Mutations in a minibinder against UPF0147 protein DRN63_01755

The target was UPF0147 protein DRN63_01755: MVEVKELEEAIKNLSQILEDRTVPRNIKEAVERAKNALEDESKELKVRIDAAIHALEEVSNDPNMPIYTRTQIWSIVSLLESI

The starting design was a 94-residue minibinder: MRRRGRGSDREKERRIRELQRKLRKALHFFLFVHRLRRLVLIRYKKVVRENGPISPDAIELKKLAKELQEIEDFIQDIIYKLDKEKRELEEELQ

In silico complex, binder last:
Amino acid sequence: MVEVKELEEAIKNLSQILEDRTVPRNIKEAVERAKNALEDESKELKVRIDAAIHALEEVSNDPNMPIYTRTQIWSIVSLLESI
Amino acid sequence: MRRRGRGSDREKERRIRELQRKLRKALHFFLFVHRLRRLVLIRYKKVVRENGPISPDAIELKKLAKELQEIEDFIQDIIYKLDKEKRELEEELQ
Repeated sequence: MVEVKELEEAIKNLSQILEDRTVPRNIKEAVERAKNALEDESKELKVRIDAAIHALEEVSNDPNMPIYTRTQIWSIVSLLESI
Repeated sequence: MRRRGRGSDREKERRIRELQRKLRKALHFFLFVHRLRRLVLIRYKKVVRENGPISPDAIELKKLAKELQEIEDFIQDIIYKLDKEKRELEEELQ
């Protein structure tokens, strides 16, 4: 059972990035993959979290990522690691 | 309108450089606090594994992590406002 407020918070935070018009498309695509991984209830929580972190790390060094978005992604990864 | 446009563009470019300088400093401070919080959370996970989530050490580590998160949120708000202004100015120069 998942009573994890942290999971819901991570999904909310990812959605905020997707709604931010200043974020480049390739970064939004990675964020959407991370969100979809977290929402895939057909898999165990650890698998969902690992897939989401992997997707976010693929773009973590992109120089075109806005600085604010970079801080958001670091915070989300840390939140996911706390679960 | 060459003269008006060039003077305004120079002022925007100067402000952008100022914002970039402030953003770099804020980002460095954010990273410092963020790394501290990660270390606290790593220790928290170890203590929870060994002593349980309601042990005194686990409670104190979780509280510290929350306080660091609040500092990160404050810095992140500053970064949001500065980054937004910088990007708007950059868009105006295109």

All structures were predicted, and binding outcomes were computed from their interfaces rather than measured.

In trial 1, the binder bearing Y to A at position 80 was predicted to stick to the target worse than the starting design, which served as the first template (the best design so far). The Y80 ring on binder helix 2 had rested against target Y68. Alanine probably could not reach it, and the variant could not be placed reliably on the target.

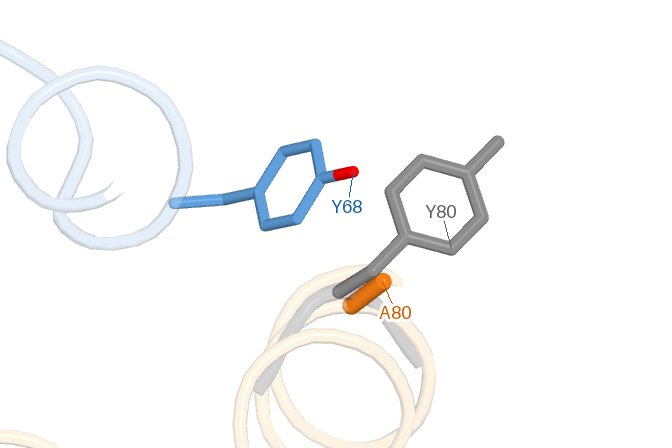
Y to A at position 80 beside target Y68, with the old side chain gray, the new one orange and target residues blue. Each close-up shows one of several predicted models, with close polar atoms joined by dashes; the text follows the consensus of the predictions, so the two can differ.

With V to A at position 47, Q to E at 76 and R to K at 87 made in trial 2, binding was expected to be poorer. Binder Q76 had lain against target Y68 and T71, hydrogen bonding to the latter, and binder R87 had met target T22 and P66. Binder V47 had no consistent contact. The variant's placement was uncertain, and no single mutation could be blamed.

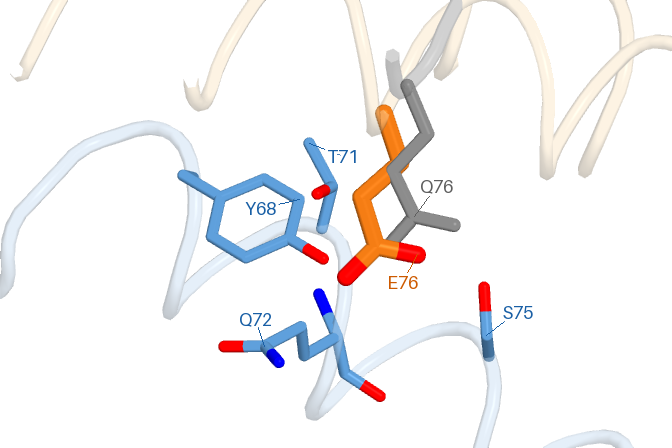
Q to E at position 76, overlaid on the template's pose, with target Y68, T71, Q72 and S75.

Engineered into the template in trial 3, F to L at position 30, R to K at 37 and K to R at 45 greatly loosened predicted binding. On binder helix 1, F30 had contacted target T71, K45 had contacted target S82, and R37 had grazed target S75 and S78. Losing the aromatic ring may have mattered, but no dependable complex emerged to show this.

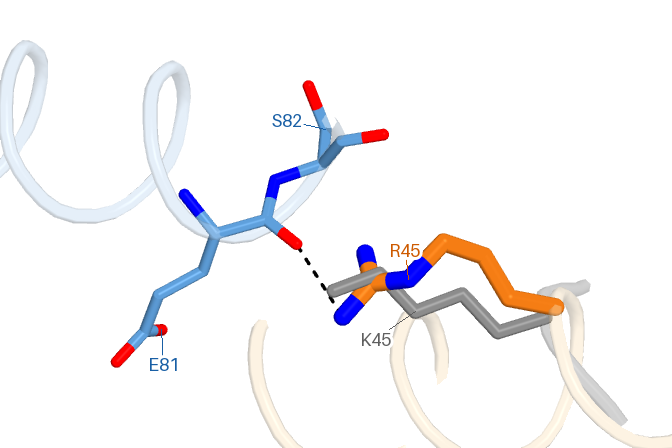
K to R at position 45, with target E81 and S82.

Swapped into the template in trial 4, Y to I at position 80 severely impaired modelled binding, again leaving the binder's placement unresolved. Hydrophobicity alone seemed insufficient beside target Y68, perhaps because isoleucine is short and branches near the backbone.

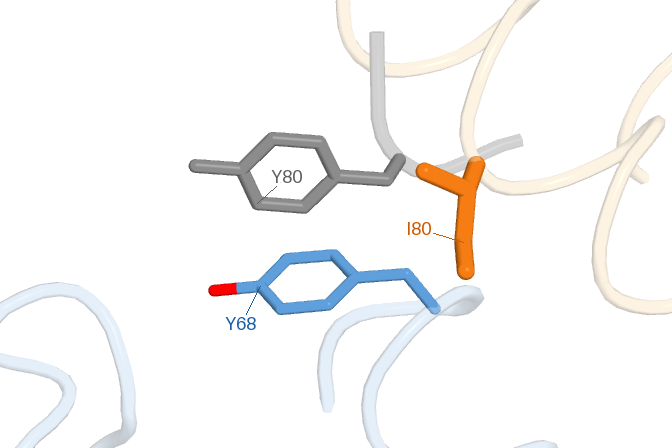
Y to I at position 80, with target Y68.

Trial 5 made D to A at position 83: a worse predicted binder. D83, on binder helix 2, had only brushed target P66, I67 and Y68. These marginal contacts did not explain why the variant lacked a reliable placement.

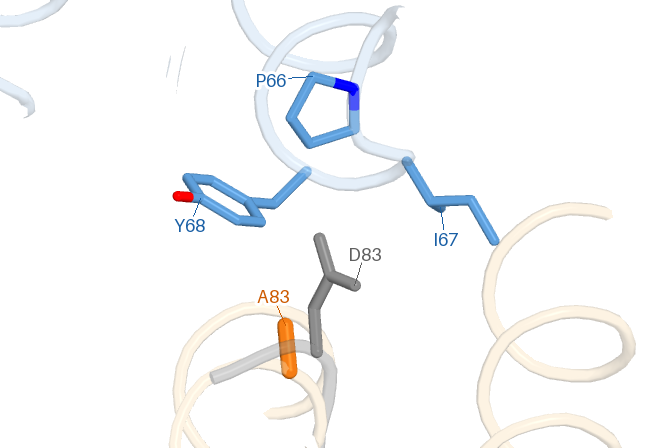
D to A at position 83, with target P66, I67 and Y68.

In trial 6, R to Q at position 37, when placed in the template, left computed binding about where it was. Glutamine replaced arginine's glancing contacts with a hydrogen bond to target S78, suggesting that a positive charge was dispensable here. The starting design remained the template.

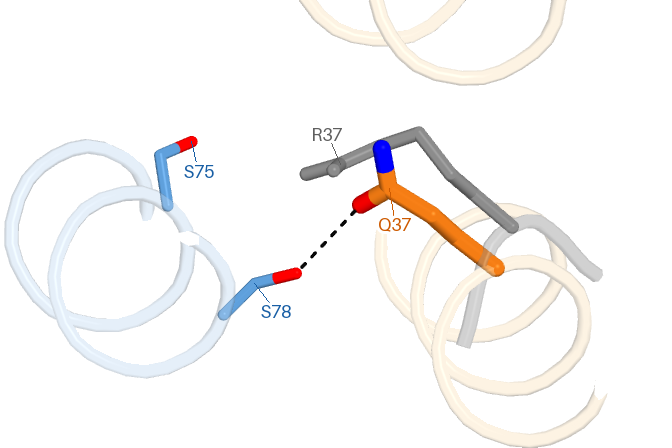
R to Q at position 37, with target S75 and S78.

In trial 7, the binder bearing L to E at position 31 was predicted to stick better, and it became the template. Glutamate on helix 1 lay against target W74 as leucine had, while binder L27 gained contact with target R70. Its methylene groups may have preserved the packing while its charged tip better suited the surroundings.

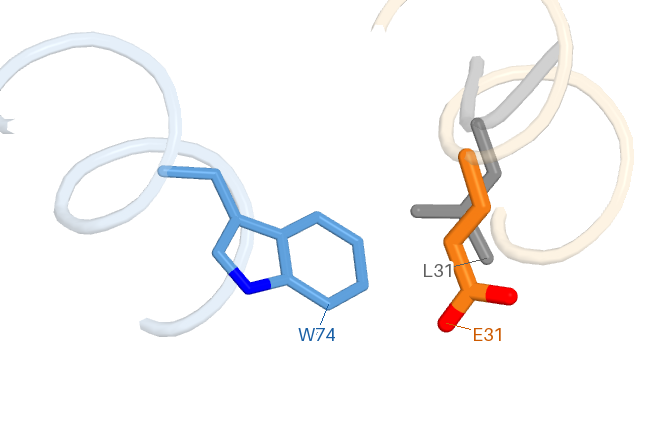
L to E at position 31, with target W74.

With R to K at position 87 made alone in trial 8, binding was expected to be comparable. Lysine, also long and positively charged, kept the contact with target loop residue T22 and added a hydrogen bond to it. The mutation was not retained.

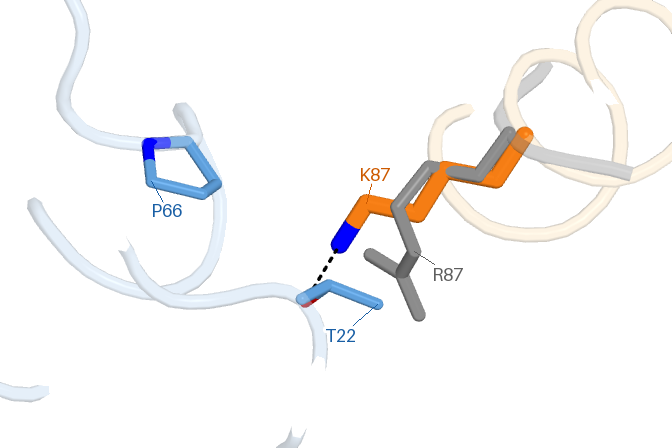
R to K at position 87, with target T22 and P66.

Engineered into the template in trial 9, E to M at position 72 greatly tightened predicted binding and was carried forward. Glutamate at this helix 2 site had no persistent target contact, and methionine only skimmed target W74 and S78. Elsewhere, binder E31 gained a hydrogen bond to target W74, binder H34 settled against target S78, and binder R37 hydrogen bonded to that serine's backbone. Binder L27 and I79 lost contact with target W74 and I67, respectively. The benefit was probably indirect, with a flexible nonpolar side chain letting nearby residues fit better than a charged one had.

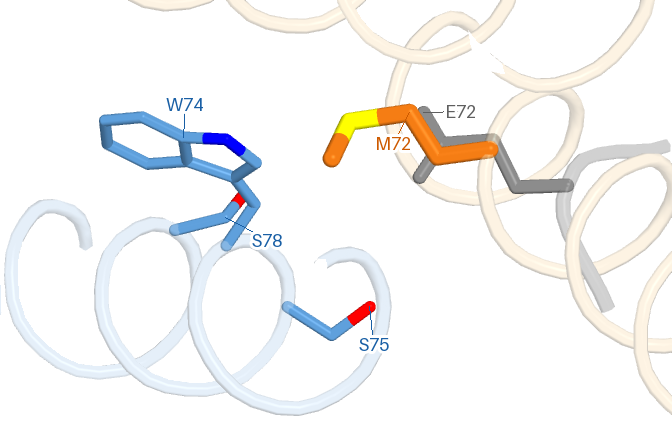
E to M at position 72, with target W74, S75 and S78.

Swapped into the template in trial 10, R to L at position 37, Q to N at 69 and I to M at 79 sharply impaired computed binding. Nonpolar L37 and the shorter N69 gave up the binder's hydrogen bonds from those positions to target S78, while binder M79 kept target T71 but lost Y68. Binder E31 lost its hydrogen bond to target W74, and binder H34 traded packing against target S78 for a hydrogen bond. Disrupted polar contacts were a plausible cause, although the mutations were not separated.

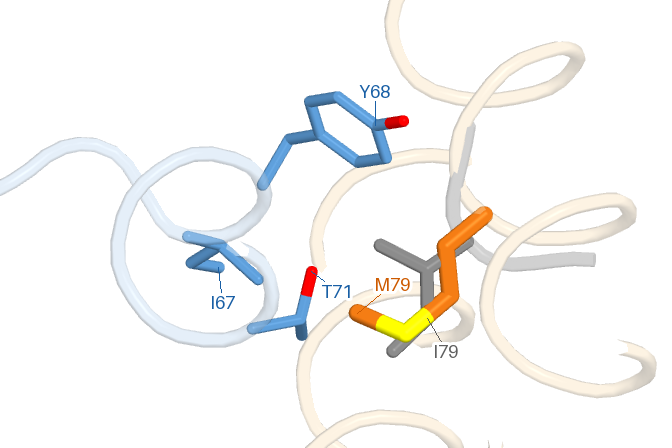
I to M at position 79, with target I67, Y68 and T71.

Trial 11 made H to F at position 34: a better predicted binder, and the next template. Both rings extended from helix 1 to target W74, V77 and S78. With the partners unchanged, the gain probably came from a larger, less polar ring covering this mostly hydrophobic patch.

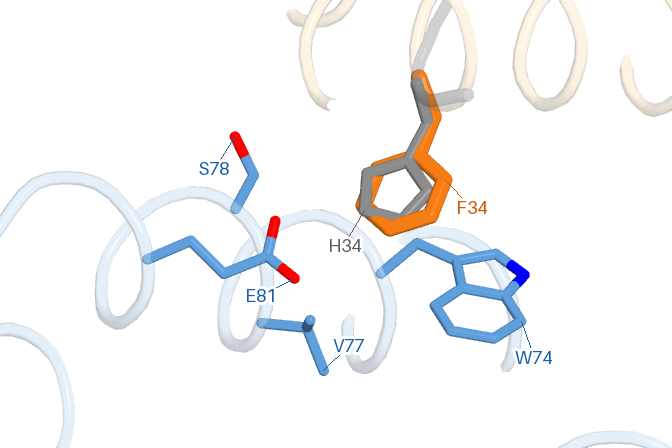
H to F at position 34, with target W74, V77, S78 and E81.

In trial 12, Q to E at position 76, when placed alone in the template, left modelled binding roughly unchanged and was not kept. Glutamate still touched target T71 but lost the hydrogen bonds to it and the contact with target Y68. A new hydrogen bond to target S75, along with packing of binder D83 against target Y68, may have compensated.

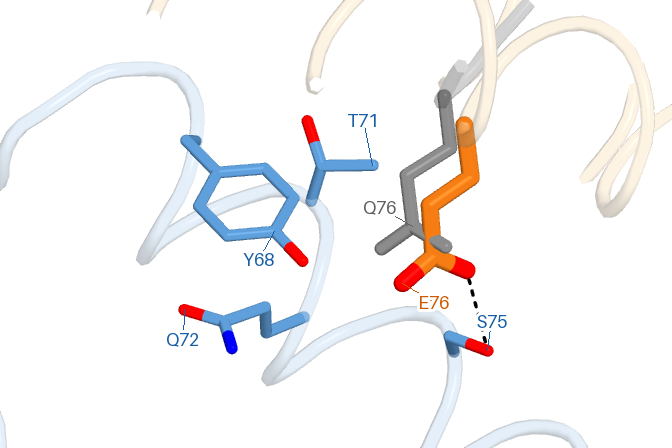
Q to E at position 76, with target Y68, T71, Q72 and S75.

In trial 13, the binder bearing Q to N at position 20, R to D at 38 and I to L at 79 was predicted to stick far worse than the template. Binder R38 had formed salt bridges with target E57 and E81, whereas aspartate put a negative charge near E81. Binder N20 lost a faint contact with target I67, and binder L79 lost target Y68. Binder F34 also parted from target V77, and binder R37 lost some contact with target S78. Charge repulsion was a likely contributor, though it was not isolated.

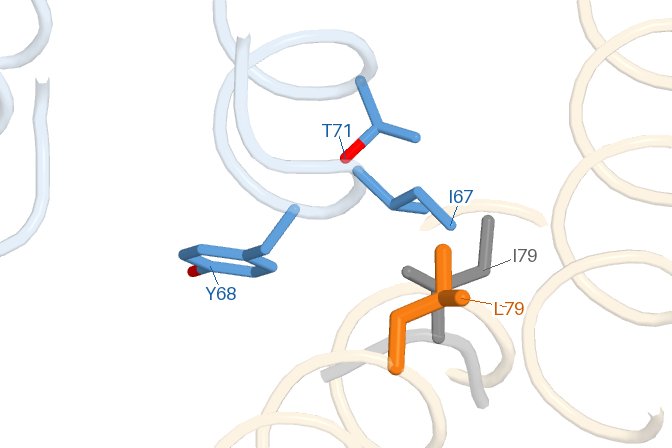
I to L at position 79, with target I67, Y68 and T71.

With L to K at position 36, R to E at 37 and Y to K at 80 made in trial 14, binding was expected to be better, and all three entered the template. Binder position 36 had no lasting target contact before or after. Binder E37 still hydrogen bonded to the side chain of target S78, and binder I79 regained target I67. Binder K80 lay against target Y68, suggesting that lysine had the reach that alanine and isoleucine lacked. Credit could not be assigned to any one mutation.

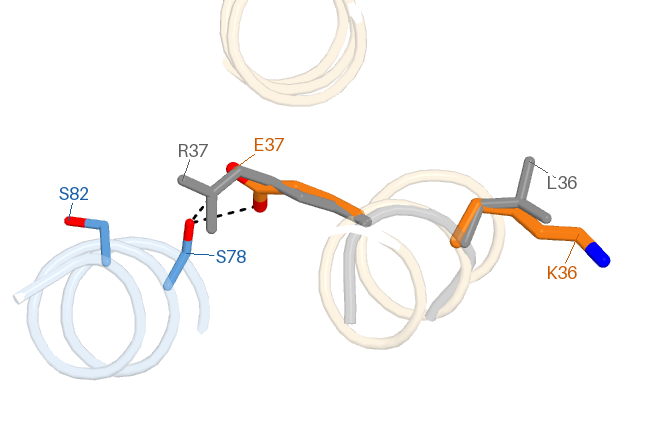
R to E at position 37 and L to K at position 36, with target S78 and S82.

Engineered into the template in trial 15, M to Q at position 72 loosened predicted binding. Both side chains only grazed the target, but binder E31 lost its hydrogen bond to target W74, and binder L23 and F34 parted from target I67 and S78, respectively. Binder L27 regained target W74. As glutamine is similar to methionine in size, the result pointed to a preference for nonpolar character here.

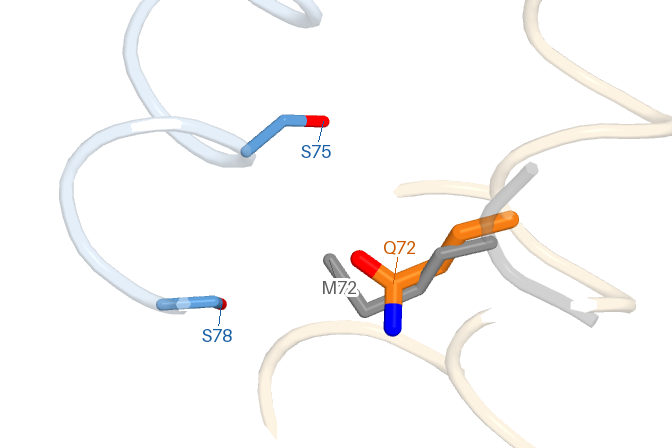
M to Q at position 72, with target S75 and S78.

Swapped into the template in trial 16, R to L at position 35, K to D at 66 and Q to E at 76 strongly impaired modelled binding. Binder positions 35 and 66 made no stable target contact in either form, and binder E76 again shifted its hydrogen bonding from target T71 to S75. Because that mutation had been neutral alone in an earlier template, the contacts did not explain so large a loss. All three made the binder less positive, which may have mattered against an acidic target.

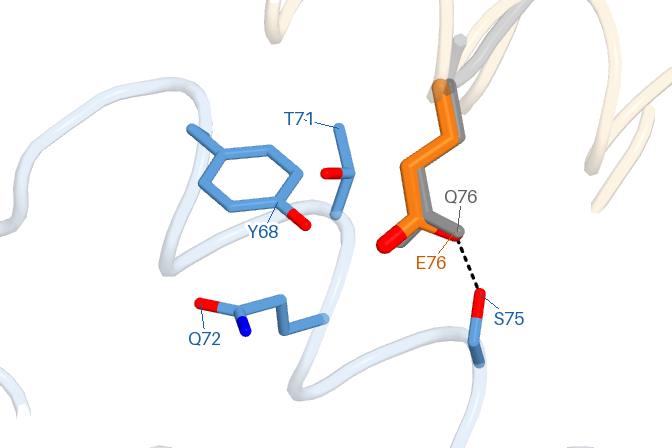
Q to E at position 76, with target Y68, T71, Q72 and S75.

The best design was that of trial 14, predicted to bind far better than the start and modelled with a confident interface. It carried L to E at position 31, H to F at 34, L to K at 36, R to E at 37, E to M at 72 and Y to K at 80.

Its sequence was: MRRRGRGSDREKERRIRELQRKLRKALHFFEFVFRKERLVLIRYKKVVRENGPISPDAIELKKLAKELQEIMDFIQDIIKKLDKEKRELEEELQ

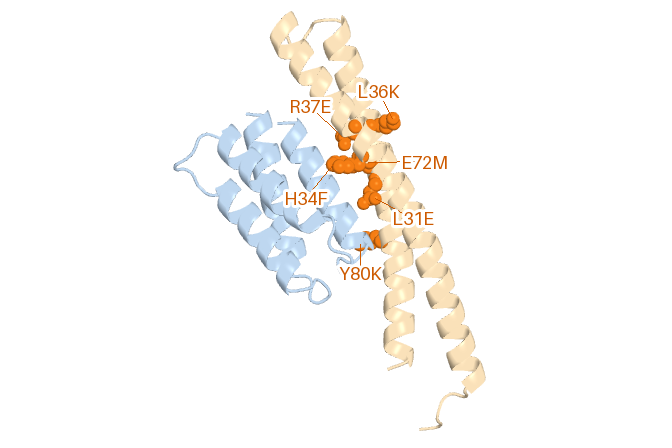
The final complex, with the target pale blue, the binder pale orange and side chains that differ from the start as orange spheres.

Overall, the predictions favored a binder that covered target I67, Y68, T71, W74 and V77 and offered polar partners alongside them. On binder helix 1, this meant nonpolar L23 and L27 against target I67, and aromatic F30 and F34 around target W74. It also meant binder E31 hydrogen bonding to that tryptophan, a hydrogen-bonding side chain at 37 for target S78, and positive R38 facing target E57 and E81. Binder L41 and K45 extended the interface around target E81.

On binder helix 2, the favored arrangement had nonpolar M72 at the margin, Q69 and Q76 hydrogen bonding to target S78 and T71, respectively, and a long basic residue at 87 for target T22. Binder I79, D83 and a long side chain at 80 surrounded target Y68. The predictions argued against alanine or isoleucine at binder position 80, alanine at 83, and glutamate or glutamine at 72. Less certainly, because the mutations came in groups, they disfavored an acid at 38, removal of the ring at 30, replacement of I79, and loss of hydrogen bonding from 37 and 69.